The target is a glyoxalase-related protein domain-containing protein from Alphaproteobacteria.

Target sequence: MNSLRQNTPSLKELKQQARQLRSETATNSAPISHSKSLEMIAHQRGFKDWNTLHASASNRPAIEKLGLGDSVSGRYLGQSFQGEVVGIRAIKPGQLYQVSIQLEKAIDVVTFDSFSNFRRRLNCAVGLDGTSPAKTSNGKPHMVLAL

Starting antibody Fv, with each chain numbered sequentially: VH: QVQLQESGPGLVAPSQSLSITCTVSGFSLTSSDVNWVRQPPGKGLEWLGMISSDGSTIYNSALKSRLSISKDNSKSQVFLKMNSLHTDDTARYYCARSESKIMDYWGQGTTVTVSS VL: DIVLTQSPASLSASVGETVTITCRASGNIGALLAWYQQKQGKSPQLLVYYASYSDDGVPSRFSGSGSGTQYSLKINSLQPDDFGSYYCQHMSSPRTFGGGTKLEIK

Modelled complex:
Amino acid sequence: MNSLRQNTPSLKELKQQARQLRSETATNSAPISHSKSLEMIAHQRGFKDWNTLHASASNRPAIEKLGLGDSVSGRYLGQSFQGEVVGIRAIKPGQLYQVSIQLEKAIDVVTFDSFSNFRRRLNCAVGLDGTSPAKTSNGKPHMVLAL
Amino acid sequence: QVQLQESGPGLVAPSQSLSITCTVSGFSLTSSDVNWVRQPPGKGLEWLGMISSDGSTIYNSALKSRLSISKDNSKSQVFLKMNSLHTDDTARYYCARSESKIMDYWGQGTTVTVSS
Amino acid sequence: DIVLTQSPASLSASVGETVTITCRASGNIGALLAWYQQKQGKSPQLLVYYASYSDDGVPSRFSGSGSGTQYSLKINSLQPDDFGSYYCQHMSSPRTFGGGTKLEIK
């Protein structure tokens, strides 16, 4: 079997799965406790107990904890932004990630492809610290996420 | 499983037009960019242009007046057209995928000879 | 437009040697540089992107470095399969290639 750490859901998602499990079992037998449902979720995912799964989910690098729908802020080409993650994937796991962000307010960017139009969607590759390895001609990262 | 394959005419007369088709599989043309690169015999690589996932195009400025890149997303095909051919346009022509500016997969290339 | 100047144009080396190929950009390209290997009669293959990130499956003896206008590709402990041509490329439009470096067996 592949790595138990791949595609680990967030703690919020895991706790929701545990709540759903409690609800599904309540009609046939004595209700299971919340703590037992968490242990059952851990066993279903191949961990020996909840504390081990909890530690694994908590120890992911900050960039890997971003999920679709998360709020995010930062700087892009020198301008501050706030927005929502609408795409994230690993280009090189543990090192480099493509992020796509839908902005709350458009920012004015000048790029080869934008013709001085405001942008509401950003796409950029960033490293573990949320900083783009790509830089402007003045040496500044294209993107710096607030992580 | 990402694959690109070029198909072209082989031999073309000067002043005529060149048409090459790049057929792709293993990815969608709506999610990736496709680049065209050529290599004259015994010489280096020359980037010709690209078509983005959204259909916009960018061309090598020295060749821009003679180049056209288009695609058919449903057929997984990208097309290169070059007009007013010269013998200097004899080269091996490649298509290559890029995502996040990374040109990671290349076709095998197809040789086009421009000769009378 | 950015011009990339590779040095040397050709290089002779023996198996087991370490070589370094350089690529100088006419302006700051912000680490937007890729390296390719092309073996005789084959398509180019990506080695390095964003100046220093190795593509999947590339042996660790290949490493890229640099920033600003100066970039290099280092090949440690040359193997017989490493002989061929190497190209740098600006990763942003126009996506200009350097002139290439031919690496030949001594």

All structures and binding effects described here are computed, not measured.

## Variant 1: heavy 101, light 32

Heavy K101D with light L32Q is predicted to be advantageous and becomes the working design. Light Leu32 packs against target Ala134. Glutamine keeps that contact and adds a hydrogen bond to the backbone of target Lys135, which leucine's side chain cannot make. Light Tyr50 also gains contact with target Ala134. Heavy 101 has no stable target contact with either side chain, but its charge reversal may still contribute.

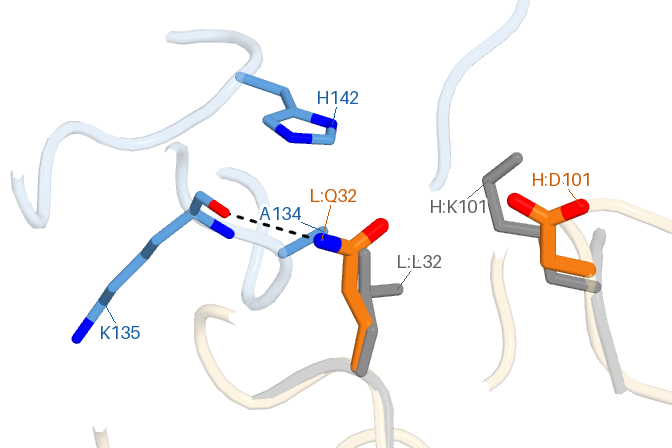
Light L32Q and heavy K101D with target Ala134, Lys135 and His142; old side chains are gray, new ones orange and target residues blue. Only one of the repeated predictions is pictured each time, with dashes for its possible hydrogen bonds; some don't hold up in repeat predictions, and the text doesn't count them.

## Variant 2: light 49 and 54

With light Y49P and S54F, predicted affinity falls sharply. Light Tyr49, a framework residue, normally rests on target Ile91 and Leu96, while the backbone of light Ser54 hydrogen-bonds to target Lys92. The variant cannot be placed reliably on the target. Proline may both remove hydrophobic cover and distort the strand leading into CDR-L2, though phenylalanine could share the blame.

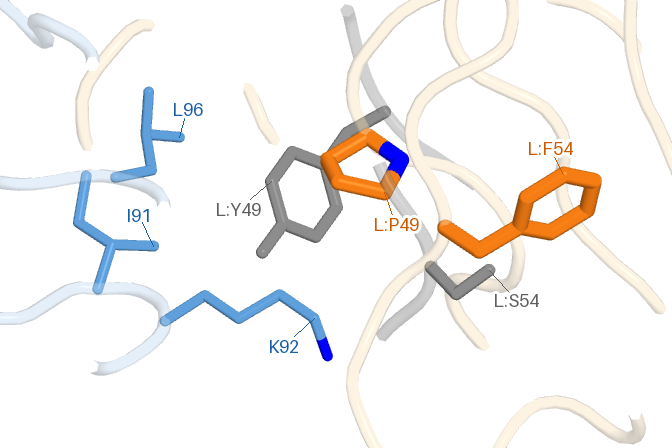
Light Y49P and S54F, overlaid on the earlier pose, with target Ile91, Lys92 and Leu96.

## Variant 3: light 53 and 55

Light Y53L plus D55W underperforms badly in silico, leaving the working design unchanged. Light Tyr53 lies against target Leu96 and Pro133, whereas light Asp55 makes no lasting contact. No convincing binding mode emerges. Leucine may be a poor replacement for a flat ring against proline, or the bulky tryptophan may disturb CDR-L2.

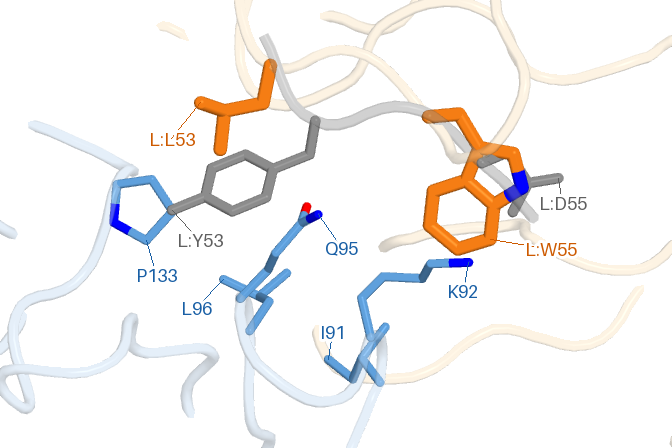
Light Y53L and D55W with target Ile91, Lys92, Gln95, Leu96 and Pro133.

## Variant 4: light 53 and 54

Combining light Y53V and S54P gives a large predicted loss. The modelled complex is too uncertain to show new contacts. Valine probably cannot span target Leu96 and Pro133 as tyrosine does, and proline restricts the backbone just where it bonds to target Lys92.

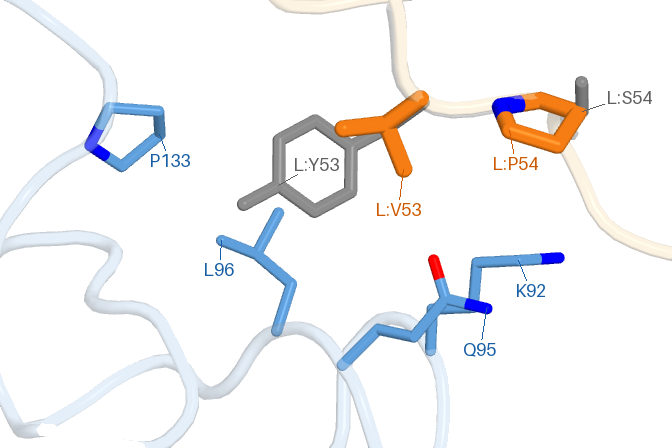
Light Y53V and S54P, superimposed on the earlier pose, with target Lys92, Gln95, Leu96 and Pro133.

## Variant 5: light 50 and 53

Light Y50V with Y53K is predicted to be very damaging. In the working design, light Tyr50 covers target Leu96, Ala125, Pro133 and Ala134, with light Tyr53 alongside. Putting a small side chain and a charged one over this nonpolar patch plausibly explains why no dependable pose remains.

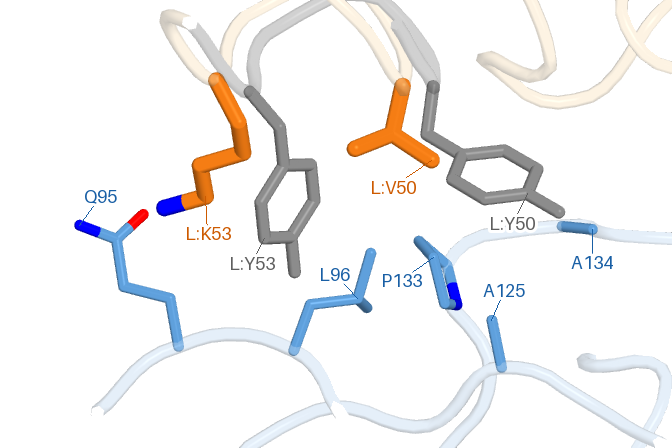
Light Y50V and Y53K, placed on the earlier pose, with target Gln95, Leu96, Ala125, Pro133 and Ala134.

## Variant 6: heavy 99 and 100, light 32 and 54

Heavy E99H and S100V together with light Q32K and S54T lower predicted affinity steeply. Heavy Glu99 forms a salt bridge with target Arg89, and heavy Ser100 only grazes the neighboring strands. The light positions supply hydrogen bonds to target Lys135 and Lys92. With so many changes and no trustworthy pose, this variant alone cannot identify the cause.

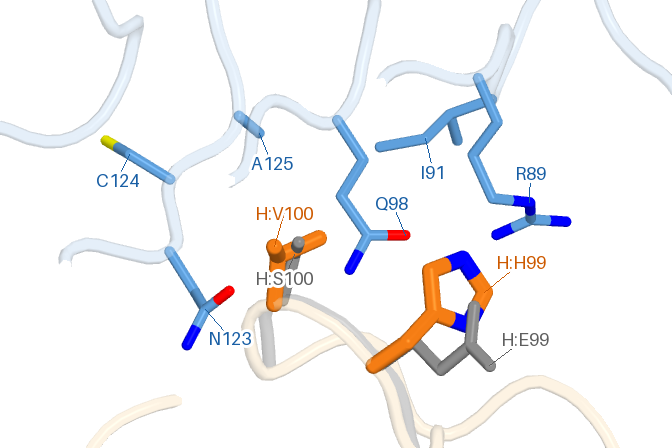
Heavy S100V and E99H with target Arg89, Ile91, Gln98, Asn123, Cys124 and Ala125.

## Variant 7: light 50 and 53

A large predicted loss follows light Y50I and Y53L, and the working design stands. Both replacements are hydrophobic, yet the antibody finds no clear position on the target. The patch around target Leu96 and Pro133 apparently needs more than hydrophobicity, perhaps the reach and flat faces of the tyrosines.

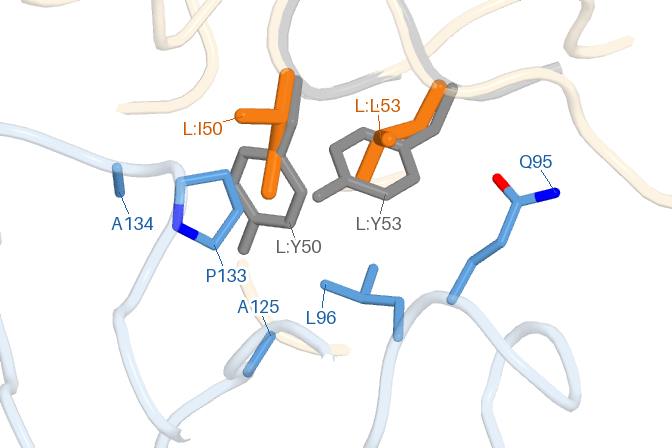
Light Y50I and Y53L, overlaid on the earlier pose, with target Gln95, Leu96, Ala125, Pro133 and Ala134.

## Variant 8: light 50 and 55

Light Y50W paired with D55Y falls far behind the working design in silico. Its pose is unreliable even though light 50 stays aromatic. Tryptophan may be too large for the space between target Leu96 and Pro133, but losing the aspartate could also matter despite its lack of steady contact.

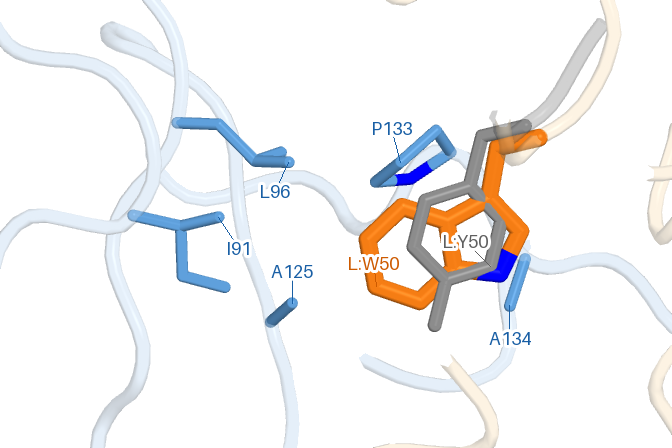
Light Y50W with target Ile91, Leu96, Ala125, Pro133 and Ala134.

## Variant 9: light 32 and 54

Light Q32K and S54T, now without the heavy substitutions of variant 6, are predicted to be strongly damaging. This pair alone is enough to leave the binding mode unresolved. Lysine is the likelier culprit, since it replaces the amide bonded to the backbone of target Lys135 and brings positive charge near that residue. Threonine is a milder change at a position that binds through its backbone.

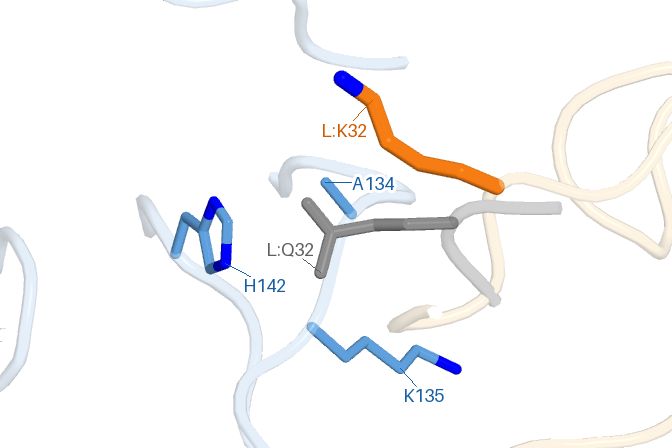
Light Q32K with target Ala134, Lys135 and His142.

## Variant 10: heavy 32 and 99

Heavy S32Y with E99I yields a predicted gain and takes over as the working design. Heavy 99 gives up its salt bridge to target Arg89 and instead packs against Arg89 and Gln98. Heavy 32, previously without steady contact, now brushes that arginine, and the backbone of heavy Ser31 hydrogen-bonds to it. Light Gln32 loses its bond to target Lys135. Exposed salt bridges often contribute little, so packing against the long target side chains may be the better trade.

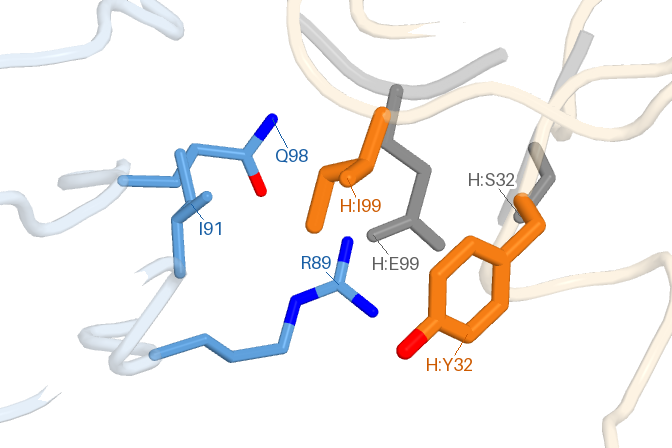
Heavy E99I and S32Y with target Arg89, Ile91 and Gln98.

## Variant 11: heavy 31 and 100, light 28 and 53

Predicted affinity falls with heavy S31I and S100D plus light N28V and Y53F, so these are dropped. The pose shifts. Heavy 31 leaves target Arg89 for Ser3 and Leu4, and heavy 100 swaps a hydrogen bond to target Gln98 for contact with Ile91. Light Val28 still touches target Ser137 but loses asparagine's bond to its backbone. Light Phe53 keeps target Pro133 while moving from Leu96 to Gln95.

New polar contacts to target Lys92 and Gln95 apparently fail to offset these changes and the packing lost at heavy Ile99, heavy Ile102 and light Tyr50.

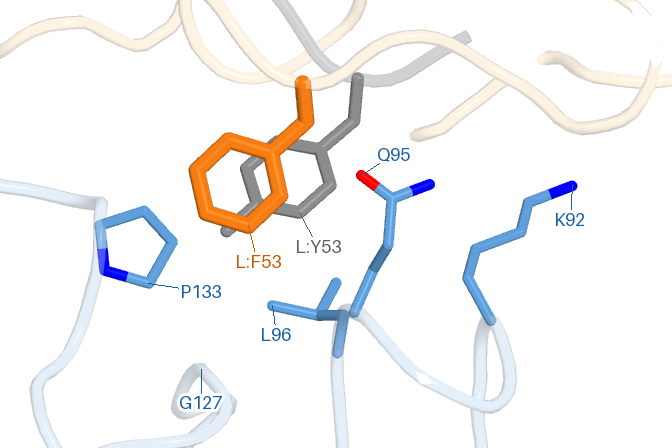
Light Y53F with target Lys92, Gln95, Leu96, Gly127 and Pro133.

## Variant 12: light 29 and 50

Light I29Q with Y50W underperforms by a wide margin in silico. Light Ile29 only skims target Lys135, but may support CDR-L1 from within. As in variant 8, tryptophan replaces the tyrosine over target Leu96 and Pro133, and no credible pose results. That repetition casts suspicion on Y50W without isolating it.

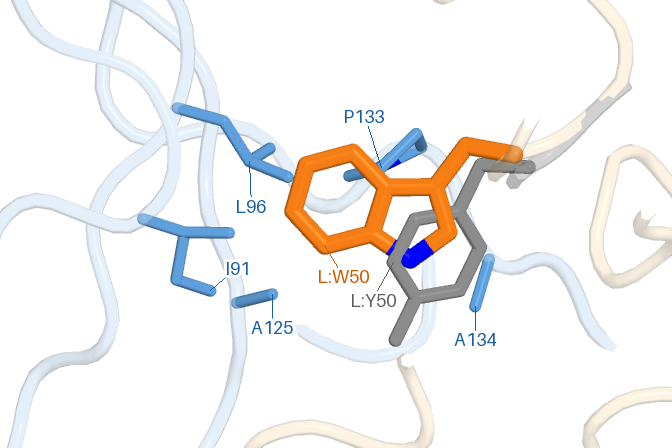
Light Y50W, superimposed on the earlier pose, with target Ile91, Leu96, Ala125, Pro133 and Ala134.

## Variant 13: heavy 100, light 54, 92 and 93

Heavy S100V with light S54T, S92E and S93P outperforms the working design in silico and replaces it. Heavy 100 trades its hydrogen bond to target Gln98 for packing against Gln98, Asn123, Cys124 and Ala125, suggesting that valine fills space serine leaves open. Light Thr54 retains the backbone bond to target Lys92. In CDR-L3, previously without steady contact at either position, light Glu92 grazes target His142 and light Pro93 stays clear.

Light Gln32 regains its bond to target Lys135, while the heavy Ser31 bond to target Arg89 and the light Asp56 salt bridge to target Lys92 disappear. No single substitution can take the credit, but S54T's presence here points further toward Q32K as the problem in variant 9.

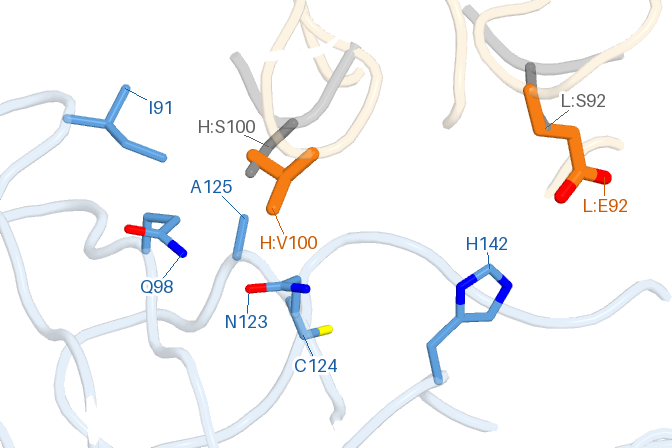
Heavy S100V and light S92E with target Ile91, Gln98, Asn123, Cys124, Ala125 and His142.

## Variant 14: heavy 100, light 54

Heavy V100I with light T54Q produces a predicted loss and is not kept. Isoleucine touches the same target residues as valine, and glutamine preserves the backbone bond to target Lys92. The light Asp56 salt bridge returns, but light Tyr49 loses contact with target Ile91. Extra bulk may nudge the interface, although the contacts do not clearly explain the result.

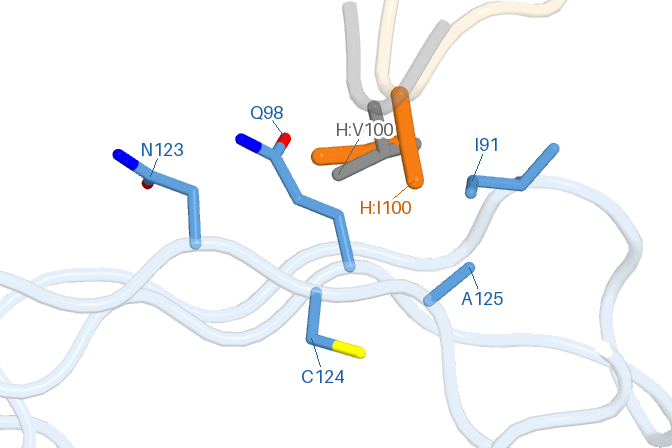
Heavy V100I with target Ile91, Gln98, Asn123, Cys124 and Ala125.

## What the predictions favor

Variant 13 is the best design, with a confidently modelled interface and predicted binding far better than the start. It carries heavy S32Y, E99I, S100V and K101D, and light L32Q, S54T, S92E and S93P.

Final sequence: VH: QVQLQESGPGLVAPSQSLSITCTVSGFSLTSYDVNWVRQPPGKGLEWLGMISSDGSTIYNSALKSRLSISKDNSKSQVFLKMNSLHTDDTARYYCARSIVDIMDYWGQGTTVTVSS VL: DIVLTQSPASLSASVGETVTITCRASGNIGAQLAWYQQKQGKSPQLLVYYASYTDDGVPSRFSGSGSGTQYSLKINSLQPDDFGSYYCQHMEPPRTFGGGTKLEIK

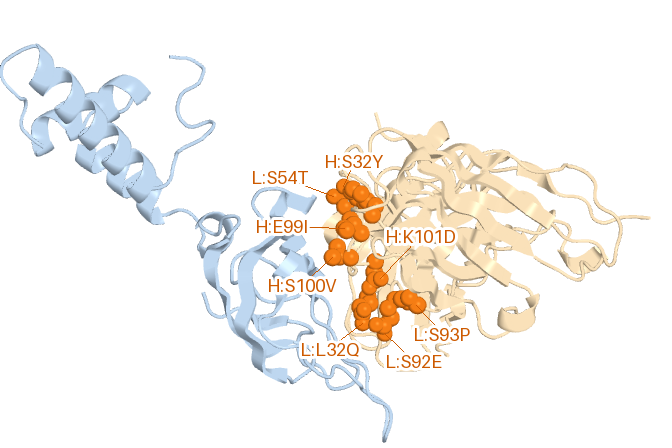
The final complex, with the target pale blue, the antibody pale orange and substituted side chains as orange spheres.

The predictions favor tyrosines at light 49, 50 and 53 over the nonpolar surface formed by target Ile91, Leu96, Ala125 and Pro133. In CDR-H3 they favor branched hydrophobic residues: Ile99 against target Gln98, Val100 against target residues 123–125 and Ile102 against target Ile91. Heavy Tyr32 hydrogen-bonds to target Arg89 in the final model.

Light Asn28, Gly30 and Gln32 suit the exposed backbone of target Lys135 and Ser137, while a small serine or threonine at light 54 suits the backbone bond to target Lys92. The starting salt bridges appear dispensable.

Although substitutions were only tested in combination, the predictions argue against replacing those light tyrosines, putting proline at light 49 or 54, adding aromatic bulk at light 55, placing lysine at light 32, or enlarging heavy Val100 and light Thr54 together.